Target, an ASCH domain-containing protein from Vibrio cholerae (possibly one domain of it): DLLLRGEKRASCSLEYWYSQKGELMPQVGHLQVVTNWDGKPICIIEITSVSKCQYNQVSEDFAASEGEGDKSLAWWQEAHRNFFSRECHELGIEFREDMLLVLEHFKVVYH

Starting binder, a nanobody (VHH): QVQLVESGGGLVQPGRSLRLSCAASGYTISGKRMAWYRQAPGKQRELVASIRNYFGANYADSVKGRFTISRDNGKNTVYLQMNSLKPEDTAVYYCNVLGTDYWGQGTQVTVSS

The two are predicted to dock like this:
């Protein structure tokens, strides 16, 4: 829904997934089908950039690009601290504010 | 108890398609990174495709353009659509919750003329 309204233009993940768990890195130019909860296609996005940044160095611009909550850095920080802490717990590691993230930007190319 | 059950494997001729399913029980896959691995006899298990959520699918180079991973969170199920199958795709295909020891039992895919 945020994606369809044009409010969500970016996403992030713990870099740990790619470096330590062997997950495949996103690539610029990659087209991805976005689905709803039930797996029905909604739109197609294209990855426009991939970069790395520590959690505690994420910019206000990036937080706004993710489009969640009130789009503020403070909201982004709290939401993602909670999310990444739960992920880290399941992975058996401690969340640290200097953990590296992979940041992605994308655009909707079909809907 | 966490259980992942793969299905949809079989014997097919080169160039044909198969769709694998992985139904999870005892574990909610929504918000979790899911993956398909495969292992051919005498070879290492290799990651074929992963999916982070509603998007964020990534593929091994050997299957790009031919395989598509998808998910239906409402059915707690992950899929692998395999098109243009080749003999080198022959393997046991496993569903996995990435970062965990939660694995399915595997489903055999054999591509043979």
């Amino acid at each position: 829904d945020l994606l369809l309204r044009g409010e969500k233009r970016a996403s992030c993940s713990l870099e740990y997934w790619y470096s330590q768990k062997g997950e495949l890195m996103p690539q610029v130019g990659h087209l991805q089908v976005v689905t709803n909860w039930d797996g029905k296609p909604i739109c197609i996005i294209e990855i426009t950039s991939v970069s790395k940044c520590q959690y505690n160095q994420v910019s206000e611009d990036f937080a706004a690009s993710e489009g969640e909550g009130d789009k503020s850095l403070a909201w982004w920080q709290e939401a993602h601290r909670n999310f990444f802490s739960r992920e880290c717990h399941e992975l058996g590691i401690e969340f640290r504010e200097d953990m590296l993230l992979v940041l992605e930007h994308f655009k909707v190319v079909y809907h | 108890q966490v259980q992942l059950v793969e299905s949809g494997g079989g014997l097919v001729q080169p160039g044909r398609s198969l769709r694998l399913s992985c139904a999870a029980s005892g574990y909610t896959i929504s918000g979790k990174r899911m993956a398909w691995y495969r292992q051919a006899p005498g070879k290492q298990r290799e990651l074929v495709a992963s999916i982070r959520n509603y998007f964020g699918a990534n593929y091994a180079d050997s299957v790009k353009g031919r395989f598509t991973i998808s998910r239906d969170n409402g059915k707690n199920t992950v899929y692998l659509q395999m098109n243009s199958l080749k003999p080198e795709d022959t393997a046991v295909y496993y569903c996995n919750v990435l970062g965990t020891d939660y694995w399915g039992q595997g489903t055999q895919v054999t591509v043979s003329s």

The site spanned target strands (Ser13, Gln32 to Thr35, Ile45, Glu104, Phe106), helices (Trp17, Tyr18, Glu90) and loops (Glu23, Leu24, Asn36 to Asp38). The starting binder's CDR1 met the helices, Glu23 and Trp37, while CDR2 lay mainly along the strands, with further contacts from CDR3 and the framework. Numbering is sequential along each chain, not an antibody scheme.

All structures were predicted, and every effect came from comparing modelled interfaces, not from measurement. Each variant was made from the template, the best design so far, and replaced it only if it fared better.

## Trial 1

Asparagine in place of Arg33, in CDR1, made binding less likely, by the model. The arginine had formed salt bridges with target Glu23 and Glu87, hydrogen-bonded to target Ser13 and rested against target Trp17. The variant could not be placed reliably. Short, neutral asparagine probably lacked the reach and charge for this acidic patch.

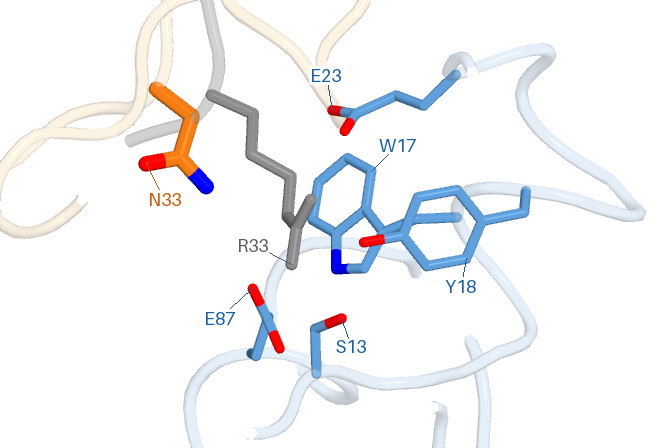
Asparagine in place of Arg33 near target Ser13, Trp17, Glu23 and Glu87, with the old side chain gray, the new one orange and target residues blue. In every panel, a dashed line is a polar contact in that particular model; only those that persist from model to model count as bonds in the text.

## Trial 2

With arginine in place of Tyr54 (CDR2) and glycine in place of Leu98 (CDR3), the model judged binding more likely. Arg54 kept the backbone pairing with target Thr35, added hydrogen bonds there and formed a salt bridge with target Asp1, but gave up packing on target Trp37. Gly98 left target Glu23, which binder Ser50 and Asn58 now engaged. Either mutation could have supplied the gain, and both entered the template.

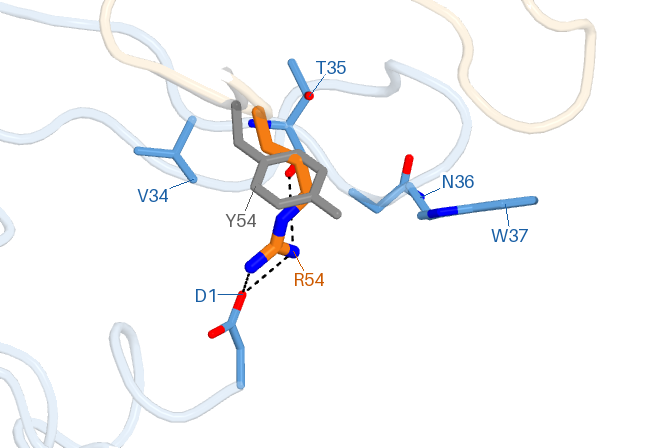
Arginine in place of Tyr54, with target Asp1, Thr35, Asn36 and Trp37.

## Trial 3

Asparagine in place of Tyr27 and tyrosine in place of Arg33, both in CDR1, left the binder far less likely to bind, by the model. Tyr27 had hydrogen-bonded to target Glu90, and Arg33 had paired with target Glu23. No dependable pose emerged. Losing the arginine's charge was a plausible cause, given trial 1.

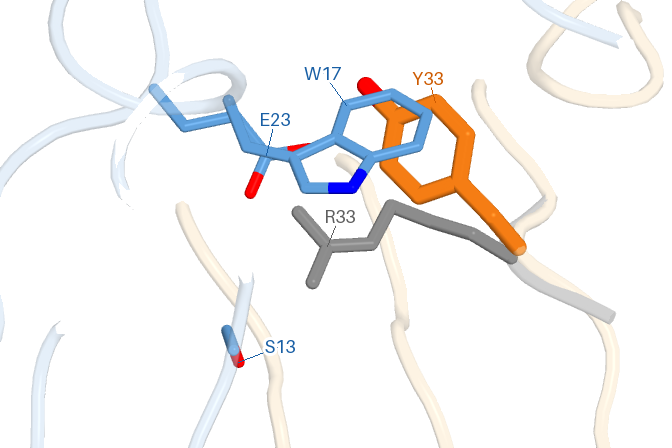
Tyrosine in place of Arg33, overlaid on the template's pose, with target Ser13, Trp17 and Glu23.

## Trial 4

Threonine in place of both Arg33 and Arg54 made predicted binding much less likely. The template's salt bridges to target Glu23 and Asp1 relied on these arginines, and small, neutral threonine could form neither. The variant's position was too uncertain to show new contacts.

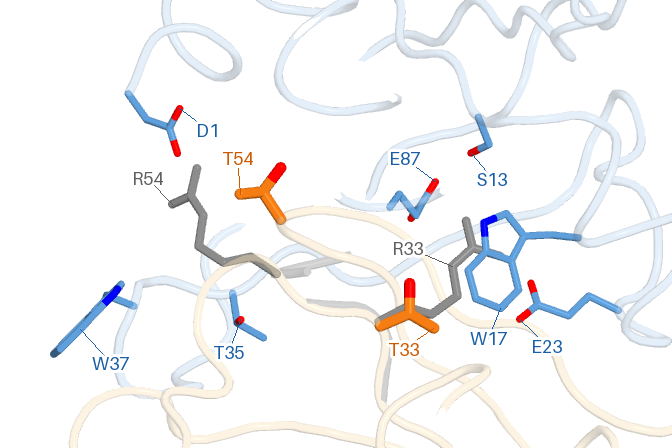
Threonine in place of Arg33 and Arg54, overlaid on the template's pose, with target Asp1, Trp17, Glu23 and Thr35.

## Trial 5

A variant with arginine in place of both Lys32 (CDR1) and Thr100 (CDR3) was more likely to bind, by the model. Arg32 preserved the salt bridge with target Glu90, despite lying near the like-charged target Arg86. Arg100 packed against that glutamate as threonine had. More positive charge around it may have helped, though the two effects were not separated. This became the template.

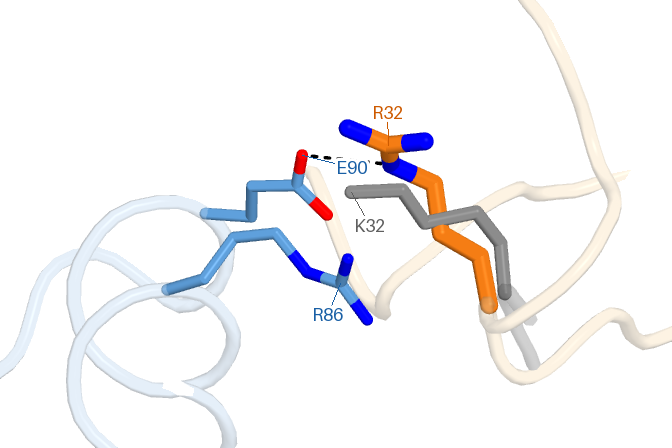
Arginine in place of Lys32, with target Arg86 and Glu90.

## Trial 6

Tyrosine in place of Phe55 and methionine in place of Gly56, in CDR2, sharply lowered the modelled likelihood of binding. Phe55 had nestled against target Val34, Ile45 and Phe106, whereas Tyr55 packed on target Thr35. Met56 touched target Gln32 and Phe106 but lost glycine's backbone hydrogen bond to Gln32, and binder Arg54 lost its backbone pairing. The added bulk may have unseated the loop.

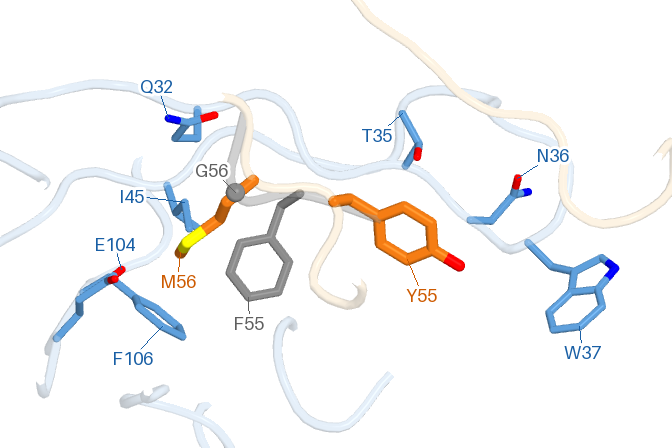
Tyrosine in place of Phe55 and methionine in place of Gly56, with target Gln32, Thr35, Ile45 and Phe106.

## Trial 7

Valine in place of Tyr27 made the binder more likely to bind, by the model. The tyrosine's hydrogen bond to target Glu90 disappeared, and valine made no lasting contact, but binder Arg100 gained a salt bridge with the same glutamate. Removing the ring apparently let a charged partner replace a neutral one. Val27 joined the template.

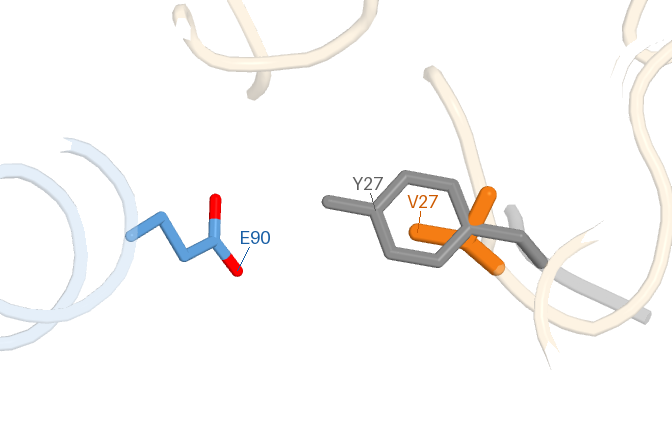
Valine in place of Tyr27, with target Glu90.

## Trial 8

The model rated a variant with asparagine in place of Arg33 and aspartate in place of Ser50 (CDR2) far less likely to bind. Both original residues had engaged target Glu23, by a salt bridge and a hydrogen bond respectively. No reliable complex was predicted. Removing a positive charge and adding a negative one would be expected to disfavor this glutamate.

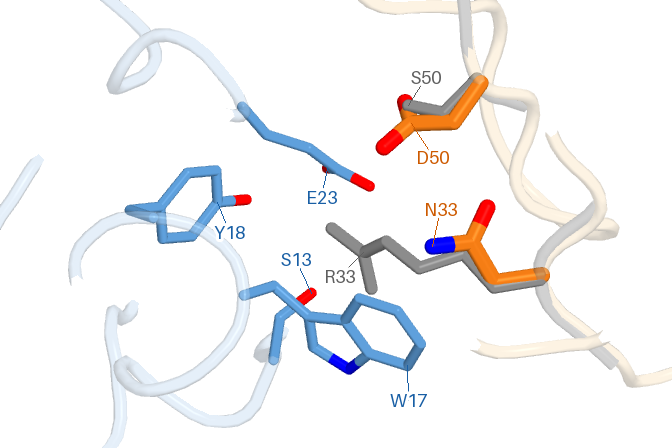
Asparagine in place of Arg33 and aspartate in place of Ser50, overlaid on the template's pose, with target Ser13, Trp17, Tyr18 and Glu23.

## Trial 9

Serine in place of Gly99 and proline in place of Arg100, in CDR3, made binding far less likely in the model. Gly99 had grazed target Trp17, Lys21, Glu90 and Leu91, while Arg100 paired with Glu90. The variant's placement was uncertain. Proline could not form that salt bridge, and either mutation may have distorted the loop.

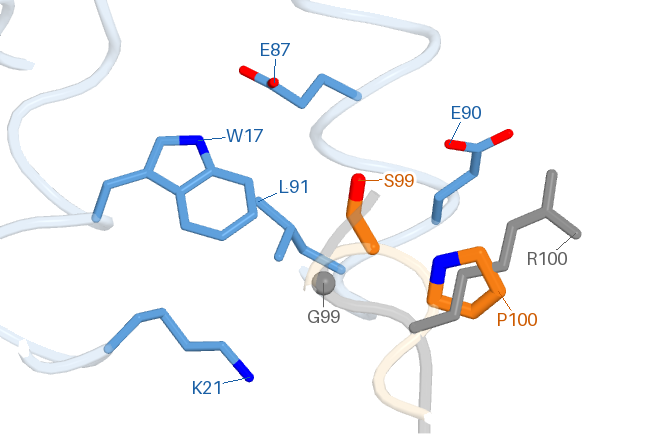
Serine in place of Gly99 and proline in place of Arg100, with target Trp17, Lys21, Glu90 and Leu91.

## Trial 10

Tyrosine in place of Phe55 and methionine in place of Gly56, now on the Val27 template, made binding less likely, by the model. Tyr55 retained only target Val34 among phenylalanine's partners, and Met56 took over target Ile45 and Phe106. The backbone hydrogen bond to target Gln32 passed from binder position 56 to Ala57. Sharing the hydrophobic patch this way seemed a poorer fit.

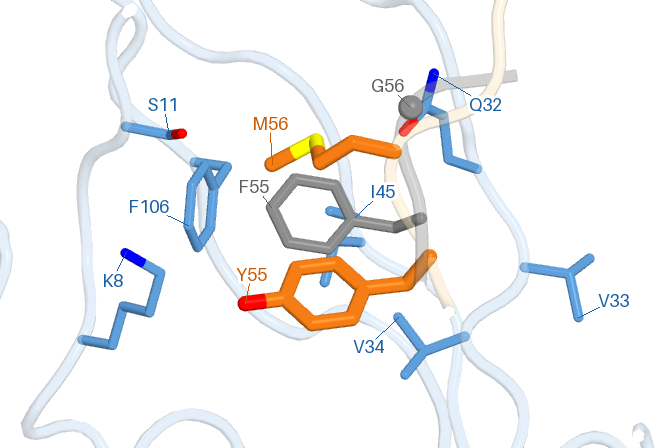
Tyrosine in place of Phe55 and methionine in place of Gly56, with target Gln32, Val34, Ile45 and Phe106.

## Trial 11

With tyrosine in place of both Arg33 and Phe55, predicted binding became much less likely. Tyr33 still lay against target Trp17 but offered target Glu23 only a hydrogen bond. Tyr55 left the hydrophobic patch, perhaps because its hydroxyl was hard to bury, and merely brushed target Lys8 and Thr35. The binder shifted and lost its CDR1 contacts with target Arg86.

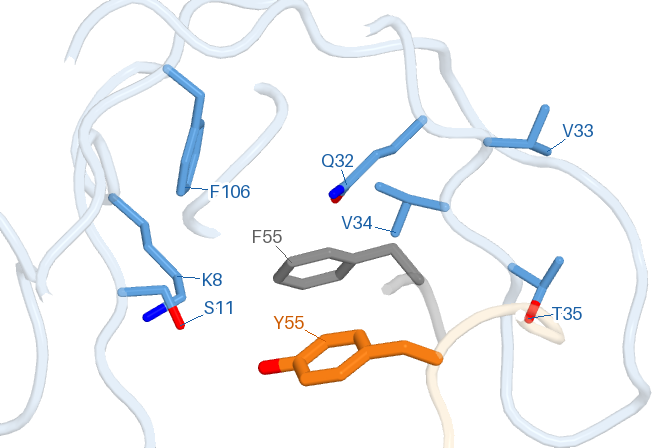
Tyrosine in place of Phe55, with target Lys8, Val34, Thr35 and Phe106.

## Trial 12

Histidine in place of Arg33, with threonine in place of Ala57 (CDR2), gave a design far less likely to bind, by the model. His33 kept the packing on target Trp17, but the salt bridge to target Glu23 became a hydrogen bond, and the bonds to target Ser13 and Tyr18 vanished. Thr57 gained a backbone pairing with target Val33 in a shifted pose, which evidently did not compensate.

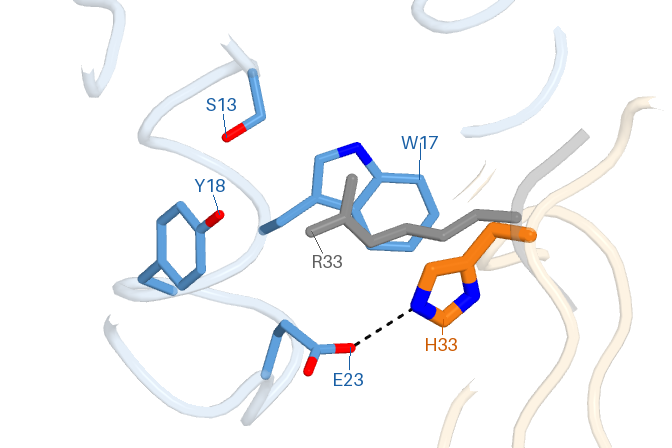
Histidine in place of Arg33, with target Ser13, Trp17, Tyr18 and Glu23.

## Trial 13

Tryptophan in place of Asn58, in CDR2, greatly reduced the modelled likelihood of binding. Both residues packed against target Glu23 and Leu24, but only asparagine hydrogen-bonded to the Leu24 backbone. This loop appeared to need a small polar partner more than extra surface.

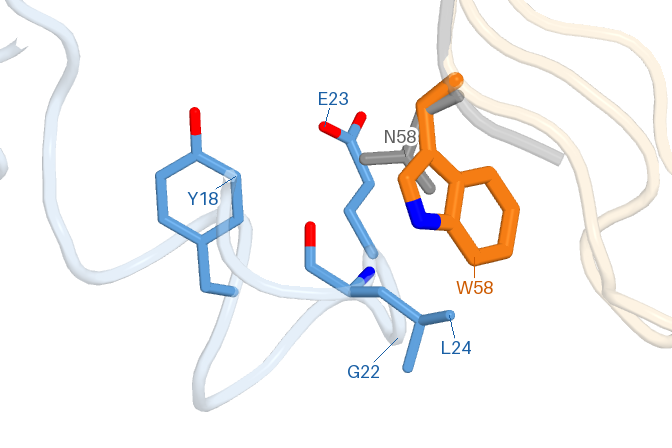
Tryptophan in place of Asn58, with target Glu23 and Leu24.

## Trial 14

Aspartate in place of Ser30 and serine in place of Arg32, in CDR1, left binding far less likely, by the model. Asp30 added hydrogen bonds to target Trp37 and Arg86, and Ser32 bonded to target Arg86 and Glu90. However, the Arg32 salt bridge and binder Gly31's backbone bond to Arg86 were lost. The new bonds were probably a poor exchange for that charge pair.

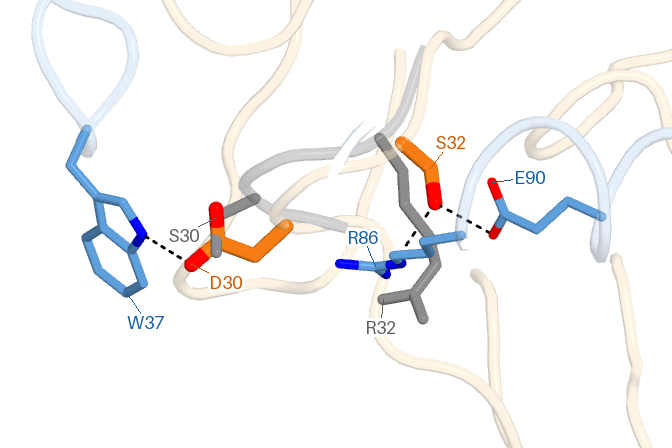
Aspartate in place of Ser30 and serine in place of Arg32, with target Trp37, Arg86 and Glu90.

## Trial 15

Proline in place of Arg33 and leucine in place of Phe55 yielded a variant the model found much less likely to bind. It had no trustworthy pose. Proline could not reproduce arginine's bonds to target Ser13, Tyr18 and Glu23, and leucine may have underfilled the hydrophobic patch, though its own effect was unresolved.

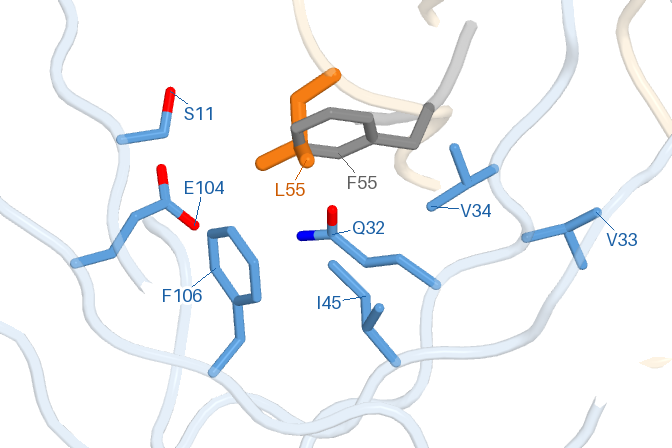
Leucine in place of Phe55, with target Val34, Ile45 and Phe106.

## Trial 16

Tyrosine in place of Gly99 made the binder far less likely to bind, by the model, and left its position unresolved. Glycine had only skimmed target Trp17, Lys21, Glu90 and Leu91. Its value probably lay in fitting a tight space or allowing a backbone shape that side chains disfavor.

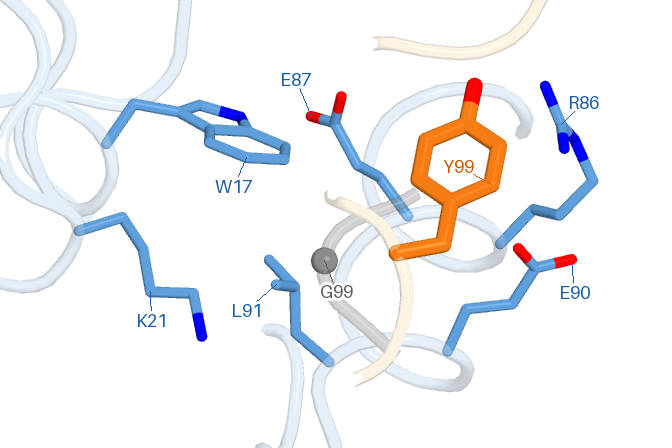
Tyrosine in place of Gly99, with target Trp17, Lys21, Glu90 and Leu91.

## Trial 17

With isoleucine in place of Asn58, the predicted chance of binding fell steeply. Isoleucine packed on target Tyr18 and Leu24 but, like tryptophan, made no hydrogen bond to the Leu24 backbone. Binder Arg52 changed partners, and Arg54 lost its backbone bonds to target Thr35, suggesting that Asn58 helped position the whole loop.

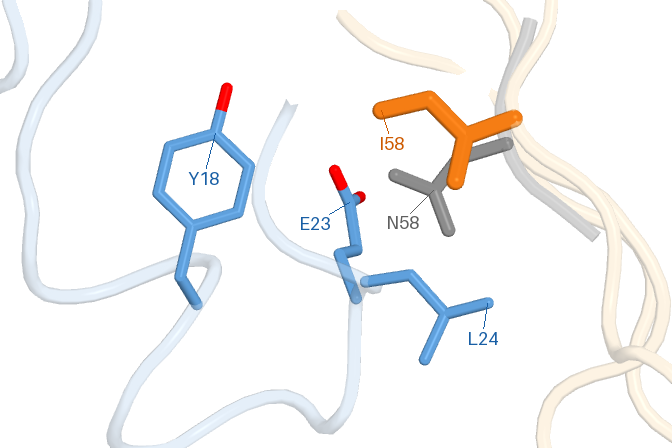
Isoleucine in place of Asn58, with target Tyr18, Glu23 and Leu24.

## Trial 18

Lysine in place of Gly56 and histidine in place of Gly99 made binding much less likely, by the model. Gly56 had bonded through its backbone to target Gln32, and Gly99 had sat beside target Trp17 and Leu91. No dependable pose was found, so crowding at either position remained an inference.

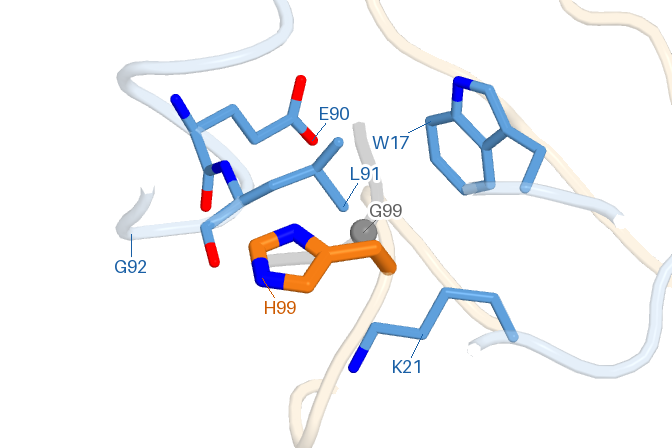
Histidine in place of Gly99, with target Trp17, Lys21, Glu90 and Leu91.

## Trial 19

A design with serine in place of Gly31 (CDR1) and arginine in place of Gly99 was far less likely to bind in the model. Gly31 had made a backbone hydrogen bond to target Arg86. The variant could not be positioned with confidence. Although target Glu90 lay nearby, the result fitted a lack of room at binder position 99, with serine's share unknown.

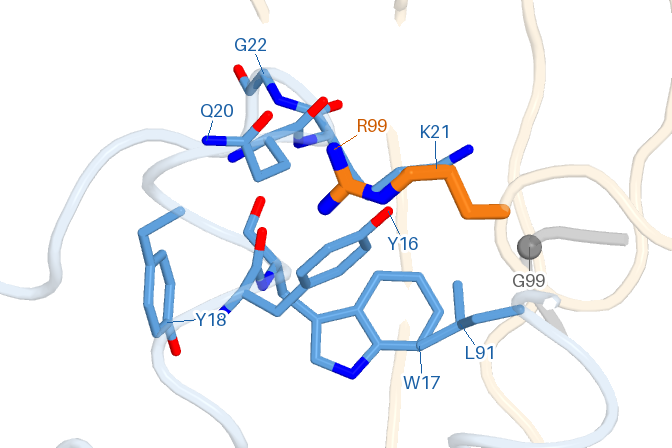
Arginine in place of Gly99, overlaid on the template's pose, with target Trp17, Lys21 and Leu91.

## Final design and target preferences

The best design came from trial 7, with valine in place of Tyr27, glycine in place of Leu98, and arginine in place of Lys32, Tyr54 and Thr100. By the model, it was far more likely to bind than the starting nanobody, and its interface was predicted with confidence.

Final sequence: QVQLVESGGGLVQPGRSLRLSCAASGVTISGRRMAWYRQAPGKQRELVASIRNRFGANYADSVKGRFTISRDNGKNTVYLQMNSLKPEDTAVYYCNVGGRDYWGQGTQVTVSS

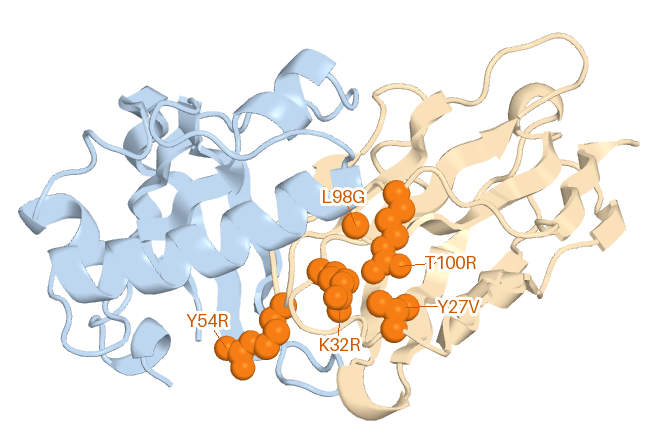
The final complex, with the target pale blue, the binder pale orange and side chains that differ from the start as orange spheres.

The predictions favored long, positive side chains facing the target's glutamates: Arg33 at Glu23, Arg32 and Arg100 at Glu90, and the untested Arg52 at Glu104. Binder position 27 did better as valine, which left Glu90 to the arginines. Along the target's strands, the favored CDR2 had Arg54 paired with the Thr35 backbone, Phe55 on Val34, Ile45 and Phe106, and Gly56 bonded to Gln32, although these positions were only changed alongside others. Target Leu24 was best served by a compact hydrogen-bonding partner, Asn58.

The predictions argued most directly against losing Arg33, putting large or hydrophobic residues at binder position 58, and adding bulk at Gly99. On evidence from paired mutations, they also disfavored acidic residues near target Glu23, enlarging binder Phe55 and Gly56, and trading salt bridges for neutral hydrogen bonds.